User: The target is a bacterial toxin, and the binder is a nanobody, numbered sequentially along its chain.

Target sequence: MPEILIRPRAREDLKAIWRYTLRQWGERQADLYLQQLDHGIRSLADFPELGVPCDQIRAGYRKLHVNRHLIFYRRDDSRVEIVRVLHQAMDIESHL

Starting nanobody: QVQLQESGGGLVEAGGSLRLSCLGSGLLSDFLALGWFRQAPGKEREFVASILSIGDTTNYADSVKGRFTISRDNAKNTVYLQMSSLKPEDTAVYYCAGPRQGRPTVWGQGTQVTVSS

A model of the two together, with the target as the first chain:
């Protein structure tokens, strides 16, 4: 079974998204939003090629767009490493 | 065993359009996501587009963004790739593929798209 490793910084990204969504739209919407992000991450565990290569930003990186966020990750033989989860409107290069 | 079957490929002049279909022998809603990939002769297979089963969020390679649209019709158990403004460099065998939780990724057999100048 492929392993998923979520970097500490990506974990903090997810927490911040949940807190923001909770404040804006309440617990139900925050949970649904994080469920979509989790679904995307699980899809990558089983099929890492689903994301878009973004070697121009960082060699070996790929990204997956989920709702209004981008999941940045890299992969090796048996694991997927979630590097960051950034809002689609951010200047990606300055935040990686 | 679940199988994916692509259709809709063919020969088209540059600037033209084609719609590819990906039909599953089992429910496509059982897939976590489905994607389109392509491989030109002598090149590595590359990502084209994907769609997640929850939320229907889509992703596109930069080379096709704005020209290609992936969509899902659960009632017809089909995922589509609508291709427009086709270029000779889009010539390839196009595959659909997707993961199912806890099961091997399923790949289709491919459909040839040839774009003449």

Which site does it cover?

Expert: It covers a helical face carrying the toxin's H39, S43, D46 and L50, loop residues F47 and V52, and a strand from R62 to V66. Both chains have an F47, so I specify which. All structures and effects here are computed, and none is confirmed by experiment.

User: The nanobody's P99, in CDR3, rests against the toxin's D46, F47 and L50. How would P99->R change the interaction?

Expert: It is predicted to weaken it greatly. No reliable complex emerges. A long, charged side chain probably suits this largely nonpolar patch less than a compact ring does.

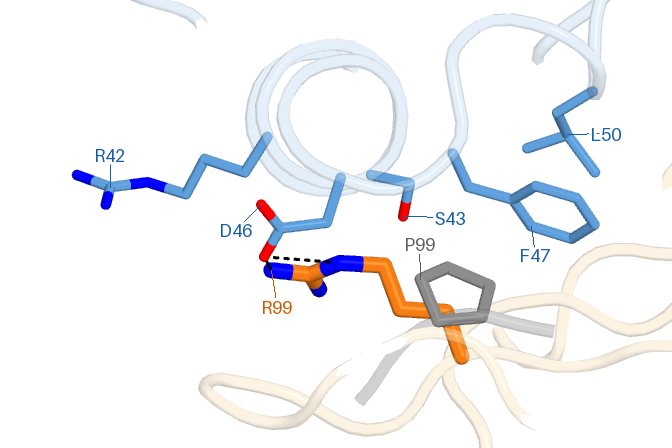
P99->R near the toxin's D46, F47 and L50, with the old side chain gray, the new one orange and toxin residues blue. Each close-up shows one of several predicted models, with close polar atoms joined by dashes; a bond that most other predictions lack is treated as absent in the text.

User: In CDR3, G98 grazes the toxin's F47, and R100 its D46. What is the verdict on G98->I + R100->F: tighter, looser or the same?

Expert: Much looser, by prediction, with no dependable binding mode. The added bulk may distort the loop, but either substitution could be responsible.

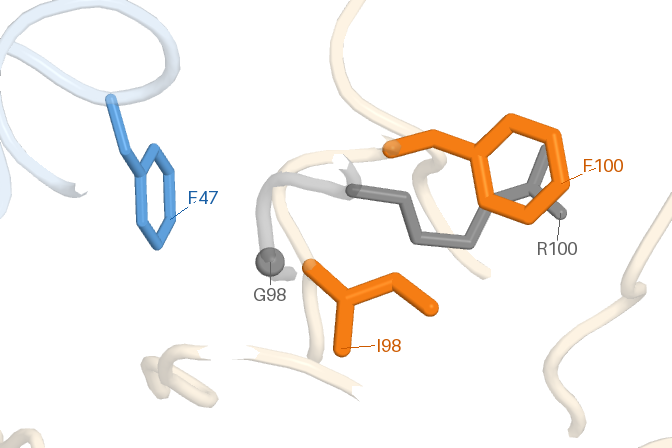
G98->I + R100->F beside the toxin's F47.

User: A97, at the base of CDR3, touches the toxin's F47. Is A97->Y a stronger or weaker binder than the working design?

Expert: It is modelled as weaker. Tyrosine also reaches the toxin's L50, and contacts with D46 appear elsewhere, but CDR2 loses hydrogen bonds to the toxin's L50 and H39. The ring seems to shift the nanobody at CDR2's expense.

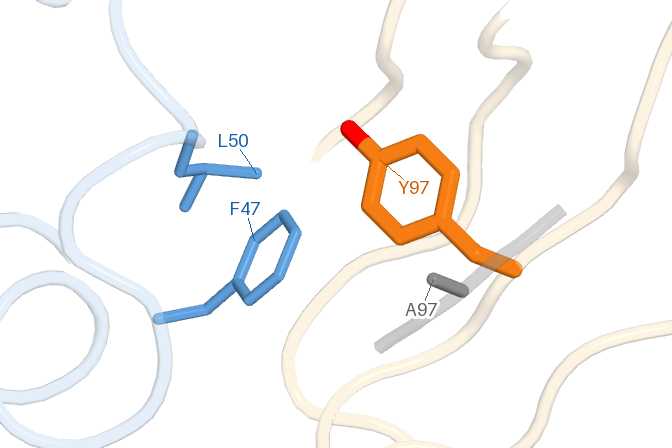
A97->Y beside the toxin's F47 and L50.

User: CDR2's S53 hydrogen-bonds to the toxin's H39, and P99 meets the patch around the toxin's F47. What would S53->F + P99->L do?

Expert: The pair is expected to weaken binding severely. The nanobody has no convincing placement. Losing a hydroxyl and losing proline's rigidity could each matter.

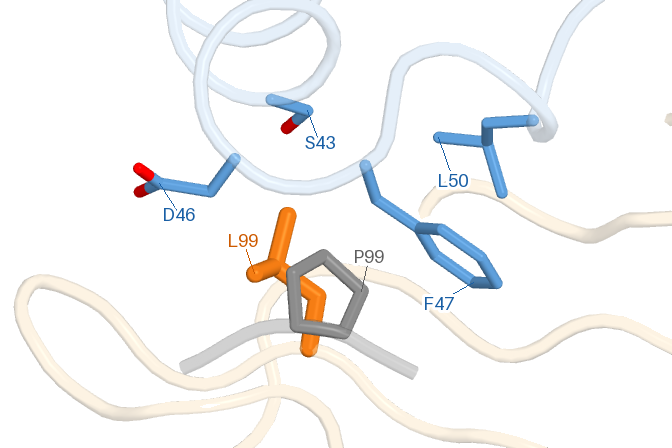
P99->L near the toxin's S43, D46, F47 and L50.

User: G98 only brushes the toxin's F47. Is binding tighter, looser or the same with G98->T?

Expert: Looser, as computed. Threonine adds no real contact, and neighboring P99 slips off the toxin's L50. The loop may need glycine's small size or backbone freedom.

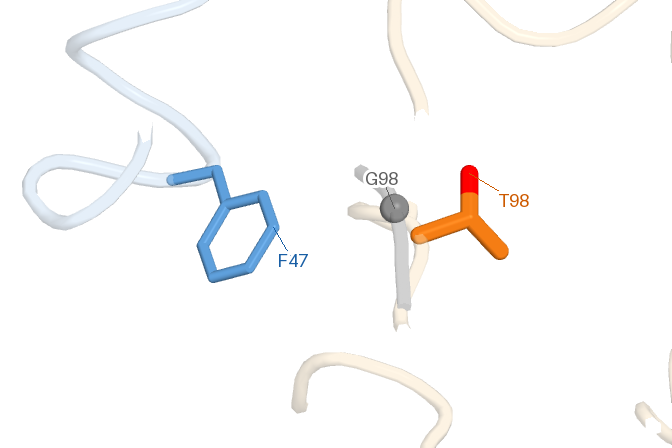
G98->T beside the toxin's F47.

User: P99 touches the toxin's D46, F47 and L50, while Q101 skims its R42 and D46. Is P99->V + Q101->S stronger or weaker?

Expert: Weaker, in the prediction. Serine stays peripheral, valine misses the toxin's L50, and the nanobody's L52 leaves the toxin's V66. Valine may imitate proline imperfectly, though its effect is not isolated.

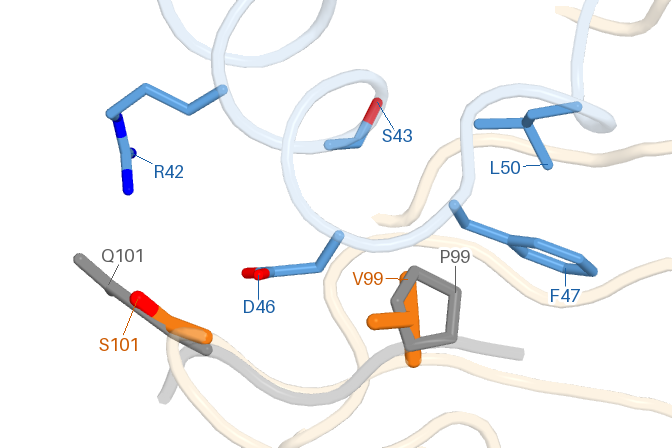
P99->V + Q101->S near the toxin's R42, D46, F47 and L50.

User: D56, in CDR2, has no lasting contact with the toxin. How would D56->N change the interaction?

Expert: It is predicted to strengthen it, so N56 enters the working design. Asparagine makes no lasting contact either, leaving the gain unexplained by contacts. Removing a negative charge might help the loop's shape or electrostatics.

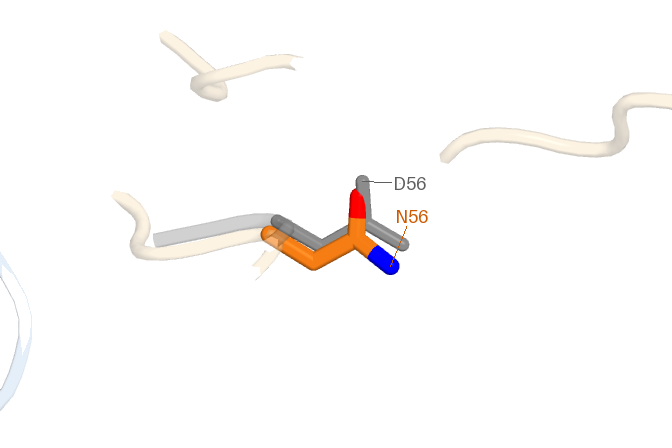
D56->N, with no toxin residue close enough to be drawn.

User: CDR1's L32 lies against the toxin's H39 and S43, its backbone hydrogen-bonded to H39. What is the verdict on L32->K?

Expert: Predicted binding is about the same, so leucine stays. Lysine preserves those contacts and forms a salt bridge with the toxin's D46, while the nanobody's F47 gains the toxin's G51 and P53. The cost of drawing charges out of water may offset the bridge.

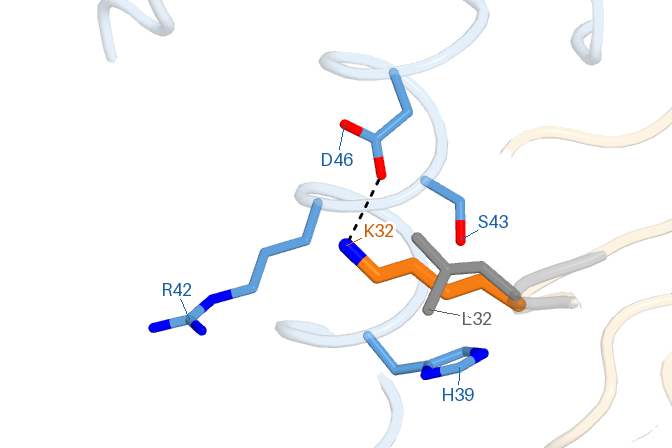
L32->K near the toxin's H39, S43 and D46.

User: With P99 sitting against the toxin's D46, F47 and L50, is P99->K stronger or weaker?

Expert: Far weaker, computationally, and no trustworthy complex forms. As with arginine, the nearby acidic D46 apparently cannot compensate for losing proline's shape.

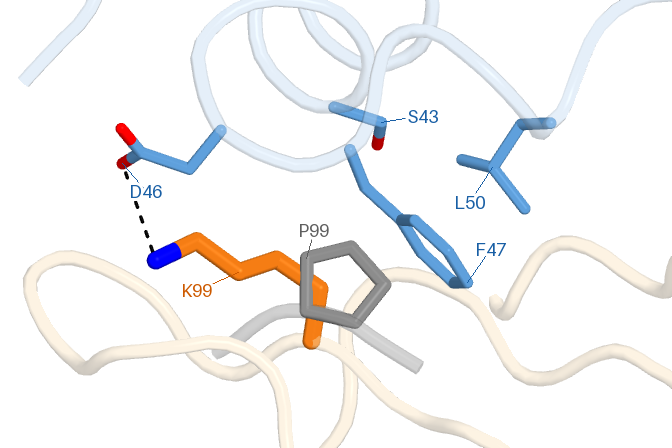
P99->K near the toxin's D46, F47 and L50.

User: CDR2's L52 contacts the toxin's V66, and R100 grazes its D46. What would L52->N + R100->L do?

Expert: Predicted binding would likely be unchanged, and the working design stays. Neither new residue holds a contact, and the nanobody docks differently, so this says little about asparagine in the original arrangement.

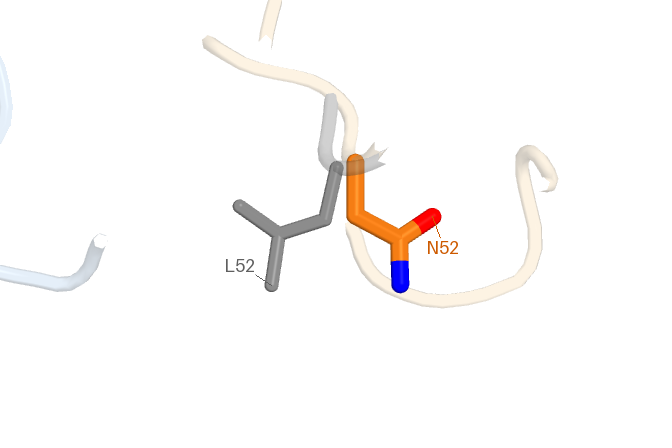
L52->N, with the old binder laid onto the new pose and no toxin residue close enough to be drawn.

User: L52 leans on the toxin's V66. Is L52->F tighter, looser or the same?

Expert: Much looser, as modelled. Phenylalanine keeps V66 and reaches the toxin's G40, but the nanobody's L32 and S53 lose their hydrogen bonds to H39. The ring probably wedges this region apart.

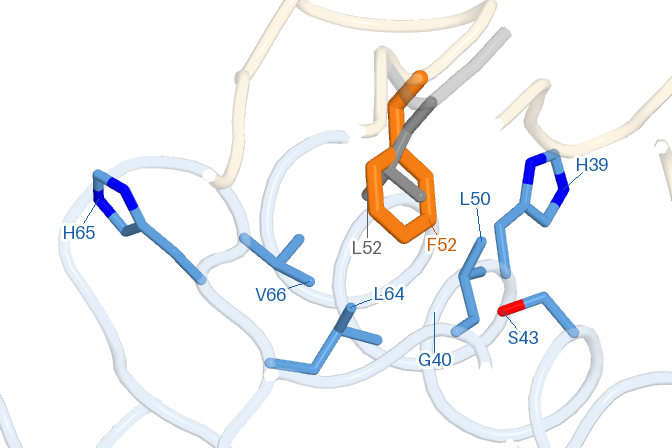
L52->F among the toxin's H39, G40, L64 and V66.

User: Is L52->D, replacing that same partner of the toxin's V66, stronger or weaker?

Expert: It is expected to be far weaker, with no credible docking. A carboxylate beside the toxin's nonpolar L64 and V66 is probably costly in a way that neutral asparagine, in its different pose, was not.

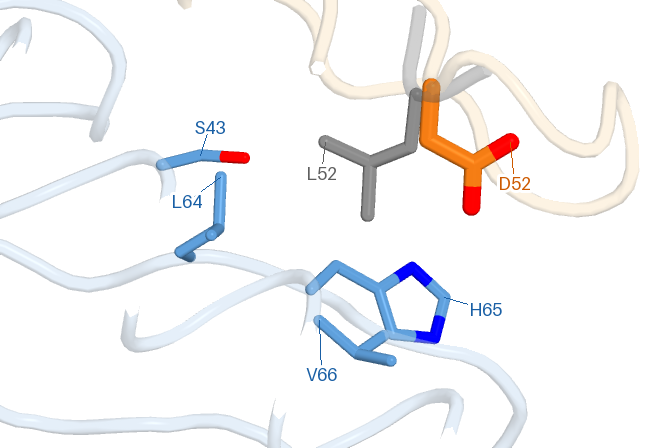
L52->D near the toxin's L64, H65 and V66.

User: S53 hydrogen-bonds to the toxin's H39, and R100 lightly touches its D46. How would S53->D + R100->K change the interaction?

Expert: The prediction is that it would weaken it. Aspartate merely brushes H39 and lysine makes no lasting contact, though the nanobody's F47 gains the toxin's P53. The lost hydrogen bond is a plausible cause, but the substitutions are not separated.

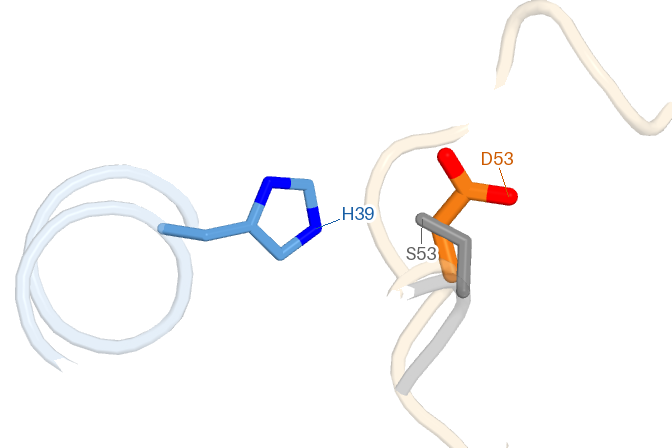
S53->D beside the toxin's H39.

User: A97 nestles against the toxin's F47. What is the verdict on A97->W?

Expert: Far looser, by prediction, with no reliable placement. Tryptophan is larger than tyrosine and fares worse, suggesting little spare room here.

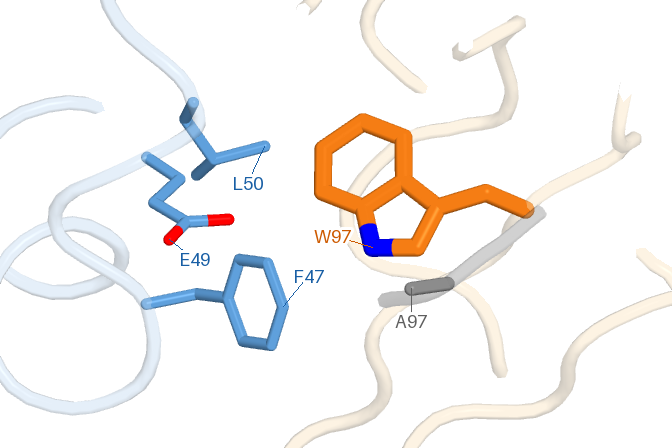
A97->W near the toxin's F47, E49 and L50.

User: CDR2's N59 touches the toxin's V52, L64 and H65 and hydrogen-bonds to the H65 backbone. P99 meets its D46, F47 and L50. Is N59->D + P99->G stronger or weaker?

Expert: Much weaker, as computed. Aspartate only touches H65, without the hydrogen bond, and glycine hardly reaches the toxin. The nanobody's T57 and W107 also lose contacts, outweighing gains elsewhere. Both ends of the interface seem to loosen, so neither substitution can be singled out.

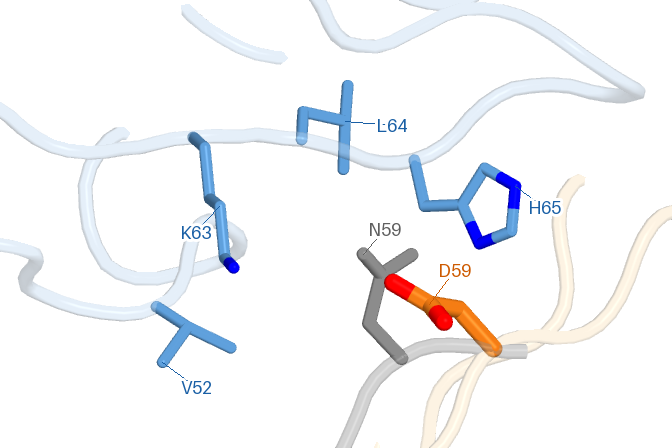
N59->D beside the toxin's V52, K63, L64 and H65.

User: L32 contacts the toxin's H39 and S43. CDR2's T57 lies along its H65 and V66 and hydrogen-bonds to the N67 backbone. What would L32->K + T57->S do?

Expert: They are predicted to strengthen binding, and both join the working design. Lysine again bridges to the toxin's D46, and serine hydrogen-bonds to the H65 backbone instead. The nanobody's F47 gains the toxin's G51 and P53, while L52 loses V66 and T105 loses its bond to D46. Since L32->K alone made little difference, serine likely tips the balance, perhaps by fitting the strand edge better, though it may need the lysine.

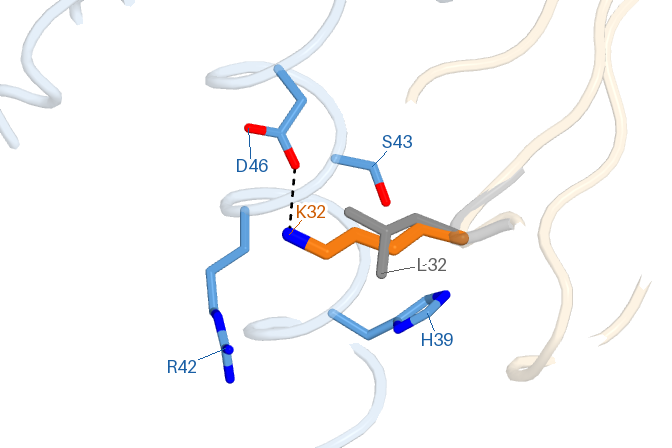
L32->K near the toxin's H39, R42, S43 and D46.

User: S57 bonds to the toxin's H65 backbone, and R100 skims its D46. Is S57->R + R100->K tighter, looser or the same?

Expert: Much looser, in the prediction. Arginine contacts the toxin's V66 and N67 and bonds to the N67 backbone, lysine holds no contact, and P99 leaves the toxin's L50. Arginine may be too large here, but R100->K also appeared in another weaker pair and could contribute.

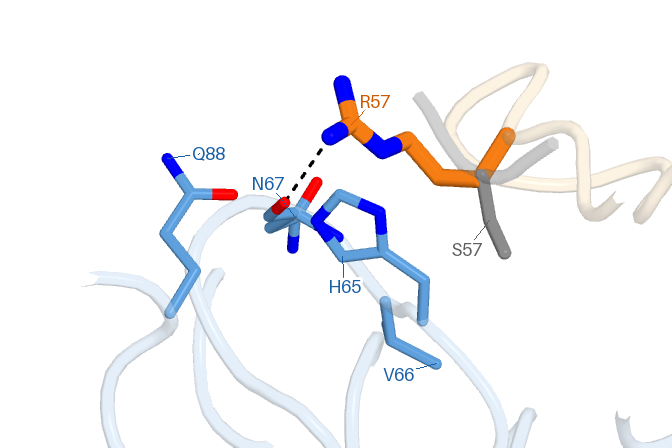
S57->R near the toxin's H65, V66 and N67.

User: CDR3's T105 rests against the toxin's F47. Is T105->I stronger or weaker than the working design?

Expert: It is modelled as stronger and is carried forward. Isoleucine keeps that contact, and the nanobody's L52 picks up the toxin's L64. Threonine had already lost its hydrogen bond, so a nonpolar side chain probably suits the aromatic ring better.

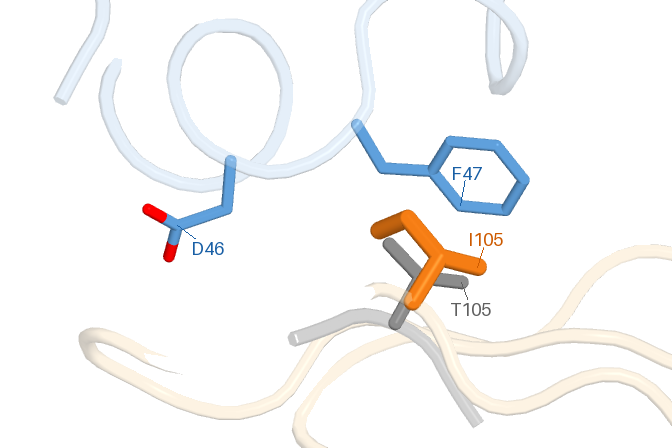
T105->I beside the toxin's D46 and F47.

User: Which design is best overall?

Expert: The one with L32->K + D56->N + T57->S + T105->I. It is predicted to bind far better than the starting nanobody, with a confidently modelled interface.

Final sequence: QVQLQESGGGLVEAGGSLRLSCLGSGLLSDFKALGWFRQAPGKEREFVASILSIGNSTNYADSVKGRFTISRDNAKNTVYLQMSSLKPEDTAVYYCAGPRQGRPIVWGQGTQVTVSS

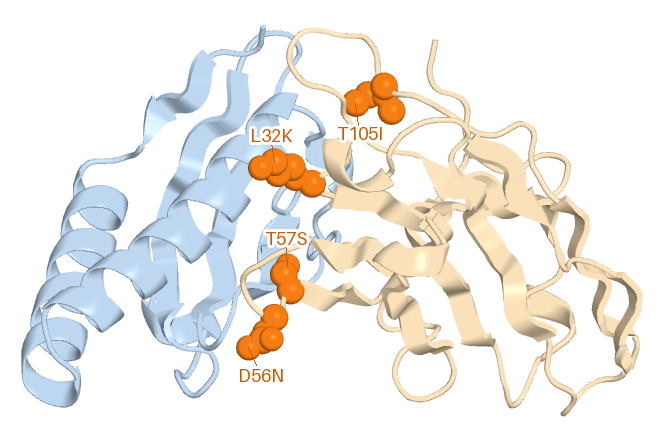
The final complex, with the toxin pale blue, the nanobody pale orange and side chains that differ from the start as orange spheres.

User: What does this target want from a binder?

Expert: The predictions favor a snug nonpolar surround for the toxin's F47, supplied by the nanobody's small A97, rigid P99, aliphatic I105 and framework aromatics F37 and W107, with glycine kept at 98. The nanobody's A33, F47 and S50 cover the toxin's L50.

Along the toxin's strand, they favor compact, neutral polar residues, with S57 and N59 hydrogen-bonding to the H65 backbone, and uncharged asparagine at nearby 56. The toxin's H39 takes a hydrogen bond from the K32 backbone and nonpolar contact from L52 and I54. The K32 salt bridge does not persist in the final model, so it looks optional.

They disfavor large aromatics at the nanobody's 97, phenylalanine or aspartate at 52, branched side chains at 98, and replacing P99, especially with a long, charged residue. Bulk that adds a local contact can cost hydrogen bonds elsewhere.